The target is a protein from Pseudomonadota that contains a dinitrogenase iron-molybdenum cofactor biosynthesis domain. The site combines a hydrophobic patch on its strands, an alanine-rich helix face and several largely polar loops.

Target sequence: MRVAVATPDYQTVGGHAGQARRWLVFEAEPGRAPTPAGQVELSKDQVFHHWRDEAGPHPLDGVAAVIAASAGEGFLRRMEKRGVATVMTGETDPAAAVAAWCANAVTPPKPRPIGRLLCKVRDLFSEHR

Starting minibinder, 63 residues: QPPFPENYAARWEAAMADPEYRRLWERLMALLAAGKTSADPEYRRAYLRVYRRRQRLDRRYRQ

In the starting model, binder helix 1 lies against the target's L24, F26 and P36, helix 2 covers the target helix around A96 and A99, and helix 3 meets the target loop from E91 to D93. Every structure and binding outcome here is a prediction, with no experimental measurement behind it. Each variant is made from, and compared with, the incumbent, meaning the best design so far.

## Variant 1: R11L

Does R11L cost us anything in binding? Yes, predicted binding falls. R11, in binder helix 1, hydrogen-bonds to the backbone of target Y10, whereas leucine has no side-chain donor and finds no steady contact. The binder shifts and its F4 settles against target D9, Y10 and R22, apparently without making up the loss.

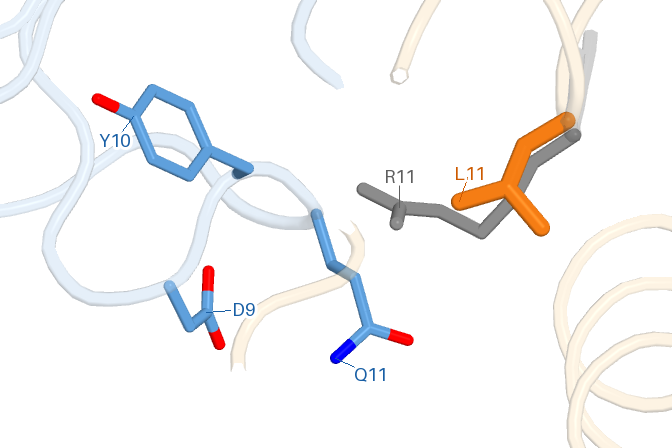
R11L near target D9, Y10 and Q11, with the old side chain gray, the new one orange and target residues blue. Dashes in these pictures mark polar contacts in a single prediction; some don't hold up in repeat predictions, and the text doesn't count them.

## Variant 2: R11I

Does R11I give the target a stronger partner than the incumbent? No, it is predicted to give a far weaker one. Isoleucine also cannot supply the hydrogen bond to target Y10, and the binder can no longer be placed reliably. Its branching close to the backbone suits helices poorly, which may explain why it fares worse than leucine.

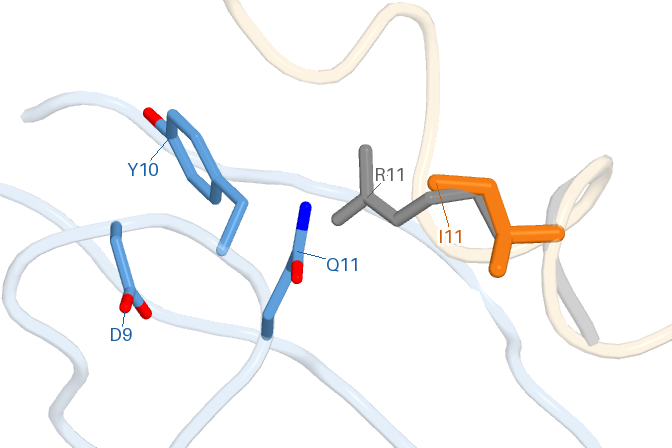
R11I beside target D9, Y10 and Q11.

## Variant 3: Y8A and R44M

Do Y8A and R44M raise, lower or preserve binding? They lower predicted binding sharply. Y8, in binder helix 1, rests on target L24, F26 and P36, and its backbone hydrogen-bonds to target Q39. Binder R44, in helix 3, has no lasting contact. No dependable complex emerges; losing the aromatic ring is the likelier cause, though the two substitutions are not separated.

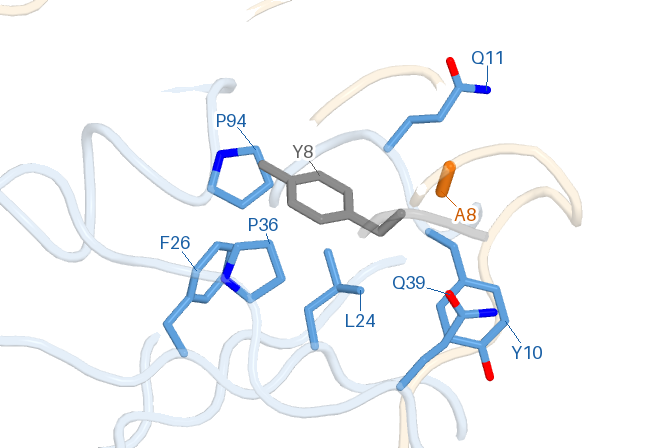
Y8A laid onto the earlier design's pose, near target L24, F26, P36 and Q39.

## Variant 4: Y8W and T37N

Which binds more strongly, the variant with Y8W and T37N or the incumbent? The incumbent, by a wide predicted margin. The variant's placement is uncertain. Tryptophan is aromatic but may be too bulky for tyrosine's place against target L24 and F26. Binder T37 holds no steady target contact, although changing it could disturb its loop.

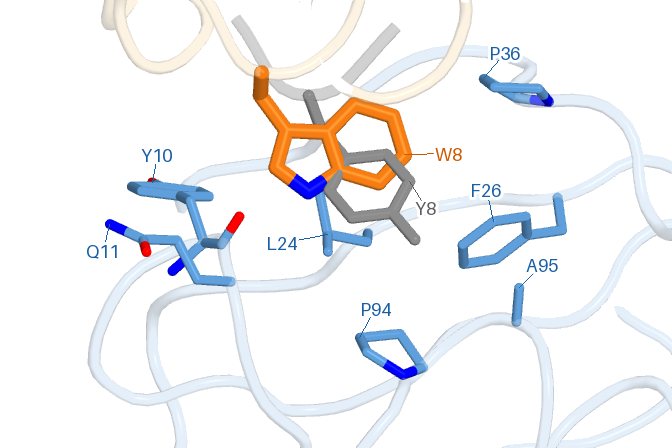
Y8W with target L24, F26, P36 and P94.

## Variant 5: Y8F and A39M

Is the binder worse after Y8F and A39M? Yes, it is expected to bind far worse. No convincing arrangement on the target remains, although phenylalanine lacks only tyrosine's hydroxyl and A39, in a binder loop, has no regular target partner. The contacts do not explain this: the missing hydroxyl, the new methionine or both could be responsible.

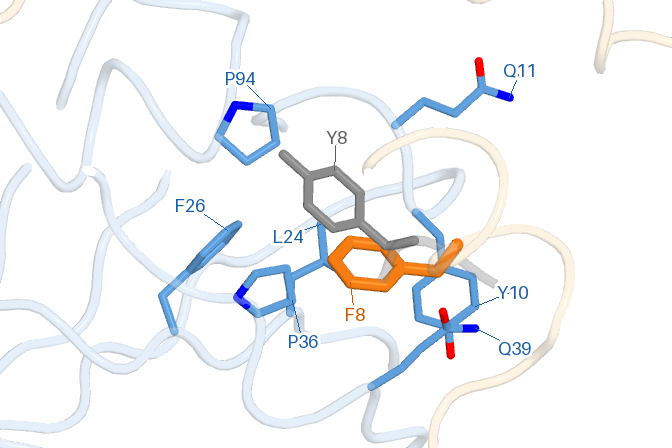
Y8F among target Y10, L24, F26 and P36.

## Variant 6: A9S

Does A9S make a better, worse or equivalent binder? A worse one, by prediction. Alanine in binder helix 1 sits against target P36, which serine only grazes. The binder moves, and its Y43 loses a hydrogen bond to target E91. A plain methyl group probably suits proline's nonpolar ring better than a hydroxyl does.

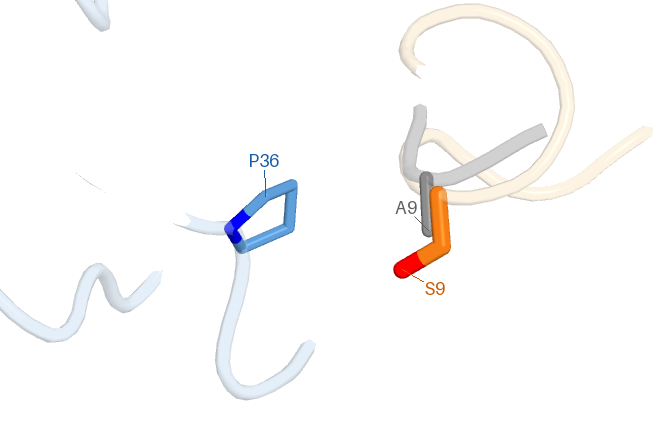
A9S next to target P36.

## Variant 7: N7W

Does N7W cost any binding? Yes, the computed loss is large. N7, in the loop just before binder helix 1, only brushes target Q39, yet with tryptophan the binder has no well-defined position. A large ring may crowd this polar edge, or asparagine may be helping to start the helix.

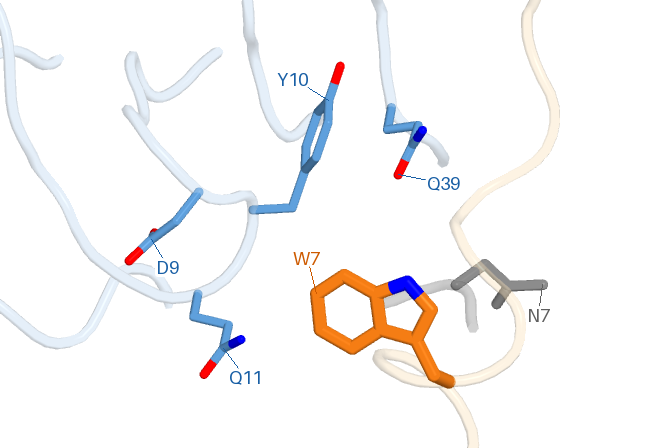
N7W near target D9, Y10, Q11 and Q39.

## Variant 8: R11M

Could R11M offer the target a stronger partner? No, the modelled partner is weaker. Methionine is long and flexible like arginine, but it loses the hydrogen bond to the backbone of target Y10 and forms no stable replacement. The three nonpolar replacements together suggest that arginine's polar tip matters.

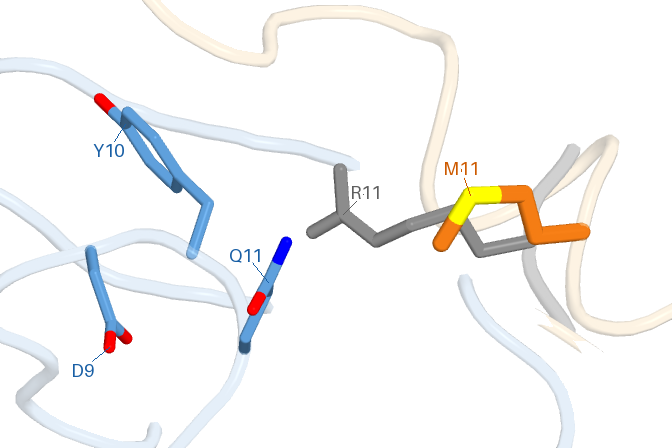
R11M alongside target D9, Y10 and Q11.

## Variant 9: W25F

Is binding raised, lowered or preserved by W25F? It is lowered in the prediction. W25, in binder helix 2, spans target A33, P34, A95, A96 and A99. Phenylalanine keeps the others but falls short of A99, while binder Y8 gains contact with target P94. This surface of small side chains seems to reward the broader ring.

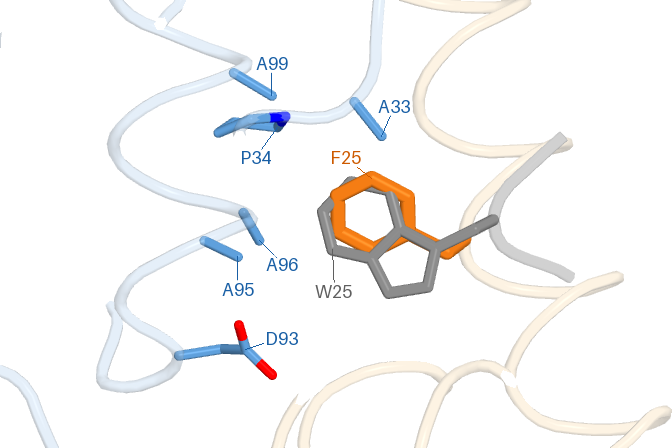
W25F facing target A33, P34, A95, A96 and A99.

## Variant 10: L32I

How does L32I rank against the incumbent? The incumbent is predicted to bind much more strongly. L32, in binder helix 2, covers target A99, A100 and A103, while the isoleucine variant yields no trustworthy complex. The two side chains are the same size, so shape or helix preference probably makes the difference.

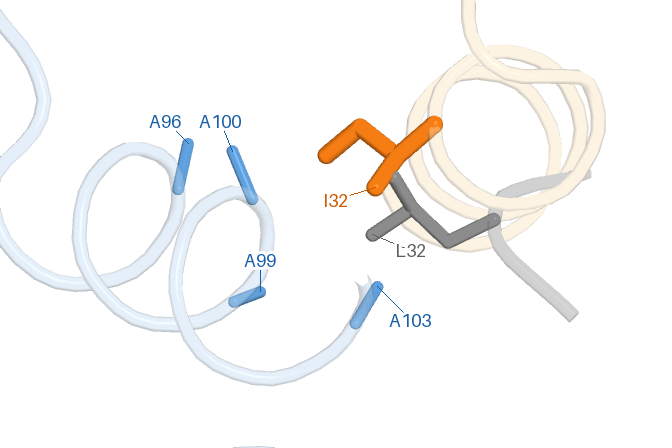
L32I opposite target A96, A99, A100 and A103.

## Variant 11: Y8K and T37Q

Do Y8K and T37Q leave a worse binder than the incumbent? Yes, predicted binding is much worse. How this variant would sit is unresolved. Lysine brings a charge to the position facing target L24, F26 and P36, a plausible mismatch, though the change in the binder loop may contribute.

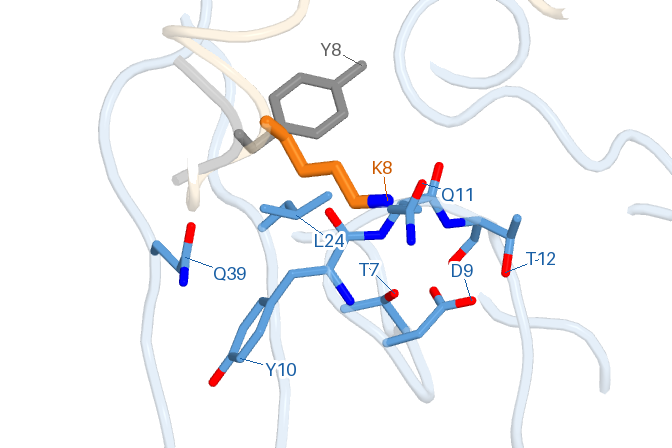
Y8K laid onto the earlier design's pose, near target D9, Y10, L24 and Q39.

## Variant 12: Y8G and A39V

With Y8G and A39V, is the binder better, worse or equivalent? It is computed to be far worse, with no clear bound arrangement. Glycine removes the side chain that covers the target's strand patch and may loosen binder helix 1. Any effect of valine in the binder loop cannot be told apart.

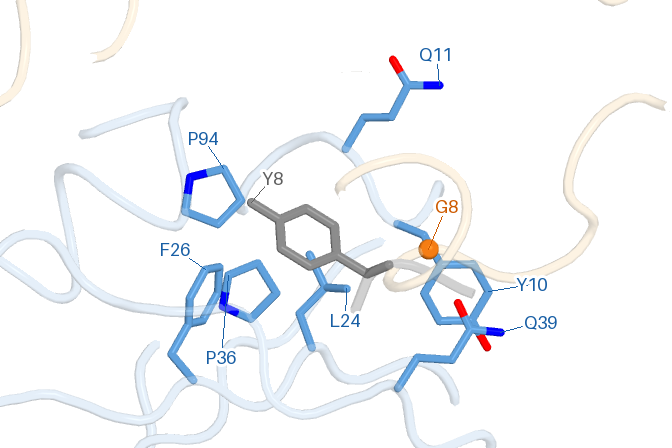
Y8G by target L24, F26, P36 and Q39.

## Variant 13: Y8I

Is there a binding cost to Y8I? Yes, a heavy one is predicted. The binder loses its reliable placement, and here position 8 changes alone. Hydrophobicity thus appears insufficient: target L24, F26 and P36 probably fit tyrosine's flat ring better than a short, branched side chain.

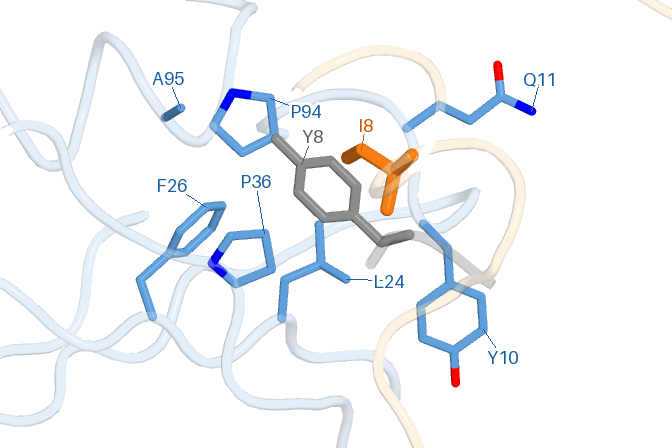
Y8I with target L24, F26, P36 and A95.

## Variant 14: D40S and R54K

Do D40S and R54K give the target a stronger partner? Yes, a stronger one is predicted, and both carry forward into the new incumbent. Binder loop position 40 has no steady contact before or after. In binder helix 3, K54 lightly touches target D93, where arginine made no lasting contact. Charge attraction may help, as may removing an acidic binder residue, but arginine is positive too and neither substitution is tested alone.

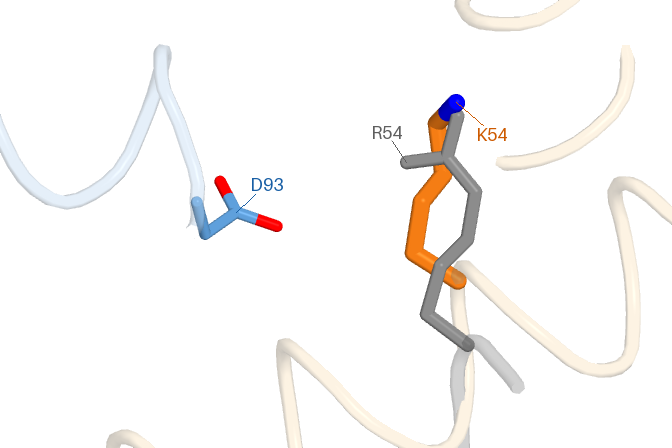
R54K near target D93.

## Variant 15: W12A

Does W12A raise, lower or preserve binding? It greatly lowers modelled binding. In the incumbent, W12 of helix 1 lies against target P36 and A95, bridging the site's strand and helix. Alanine is presumably too small to fill that space, and the variant cannot be positioned with confidence.

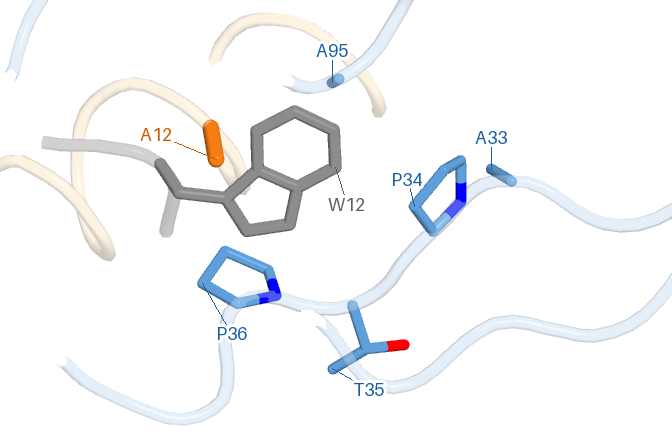
W12A beside target A33, P34, P36 and A95.

## Variant 16: Y8M and K54F

Which holds the target more strongly, the incumbent or the variant with Y8M and K54F? The prediction heavily favors the incumbent. The variant has no settled binding mode. Flexible methionine may cover target L24, F26 and P36 poorly, while phenylalanine removes a positive charge near target D93. Either could hurt.

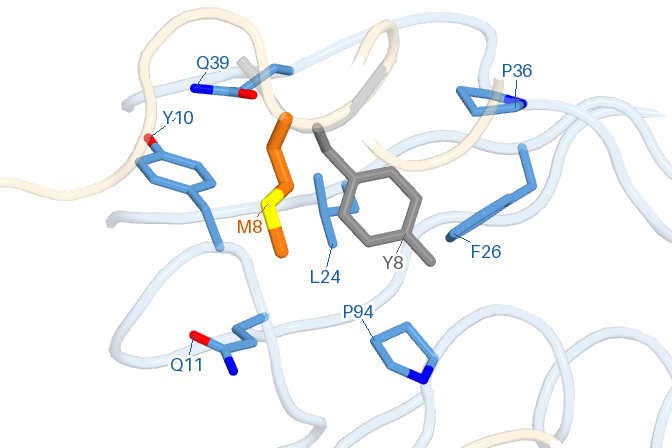
Y8M laid onto the earlier design's pose, near target L24, F26 and P36.

## Variant 17: Y47H

Is the binder worse after Y47H? No, it is predicted to bind better, and H47 joins the incumbent. Like tyrosine, histidine in binder helix 3 rests against target E91, D93 and A96 and hydrogen-bonds to the backbone of T92 and D93. Binder L28 now reaches target A96, and binder Y51 meets target T12. The smaller ring may let these neighbors settle in while preserving the polar contacts.

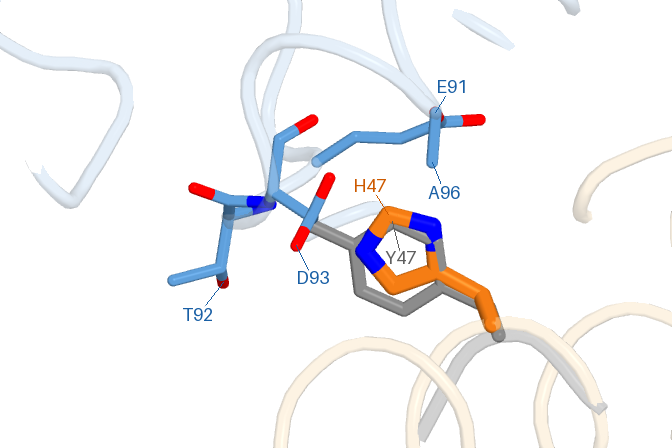
Y47H with the old binder laid onto the new pose, beside target E91, T92, D93 and A96.

## Variant 18: K36Y

Does K36Y produce a better, worse or equivalent binder? A better one, as computed, so it is kept. Neither residue at this binder loop position contacts the target steadily. Elsewhere, the backbone of binder P5 gains a hydrogen bond to target Q39, and binder L32 loses contact with target A103. The effect may be indirect, and the contacts do not clearly explain it.

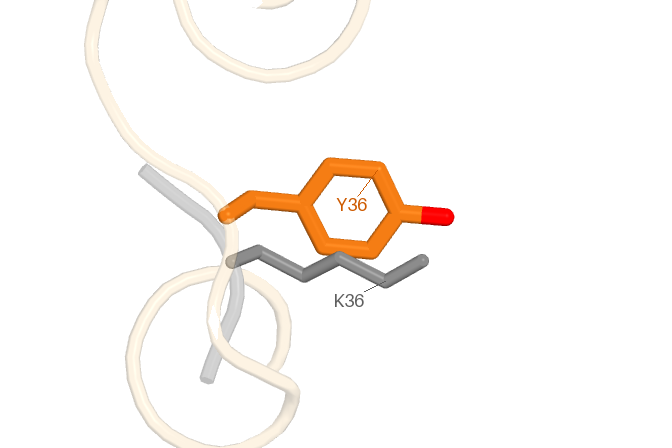
K36Y, with no target residue close enough to be drawn.

## The resulting design

The best design overall carries K36Y, D40S, Y47H and R54K, and is predicted to bind far better than the start, with a confidently modelled interface.

Final sequence: QPPFPENYAARWEAAMADPEYRRLWERLMALLAAGYTSASPEYRRAHLRVYRRKQRLDRRYRQ

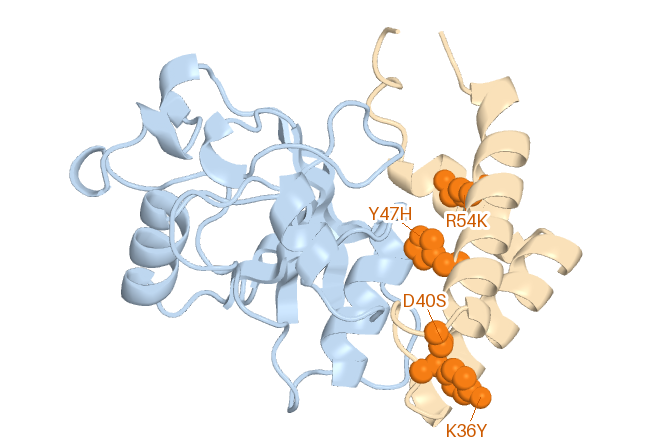
The whole final complex, with the target pale blue, the binder pale orange and side chains that differ from the start as orange spheres.

What does this target want from a binder? The predictions favor a closely fitted nonpolar center. In binder helix 1, that means tyrosine at 8 over target L24, F26 and P36, alanine at 9 against P36, and tryptophan at 12 between P36 and A95. In binder helix 2, broad tryptophan at 25 and leucine at 32 cover the target's alanine-rich helix.

Around that center, they favor hydrogen bonds to the target's loop backbone: binder R11 to target Y10, and compact H47 to target T92 and D93. The final model also bonds binder F4, Y43 and D58 to target D9, E91 and Q11 respectively, though no variant tests these positions.

The predictions argue against nonpolar residues at binder position 11, tryptophan at 7, serine at 9, smaller side chains at 12 or 25, and isoleucine at 32. Replacing Y8 also looks costly, although most such variants carry a second substitution. The predicted gains come from helix 3 and the loop before it, with the central side chains left intact.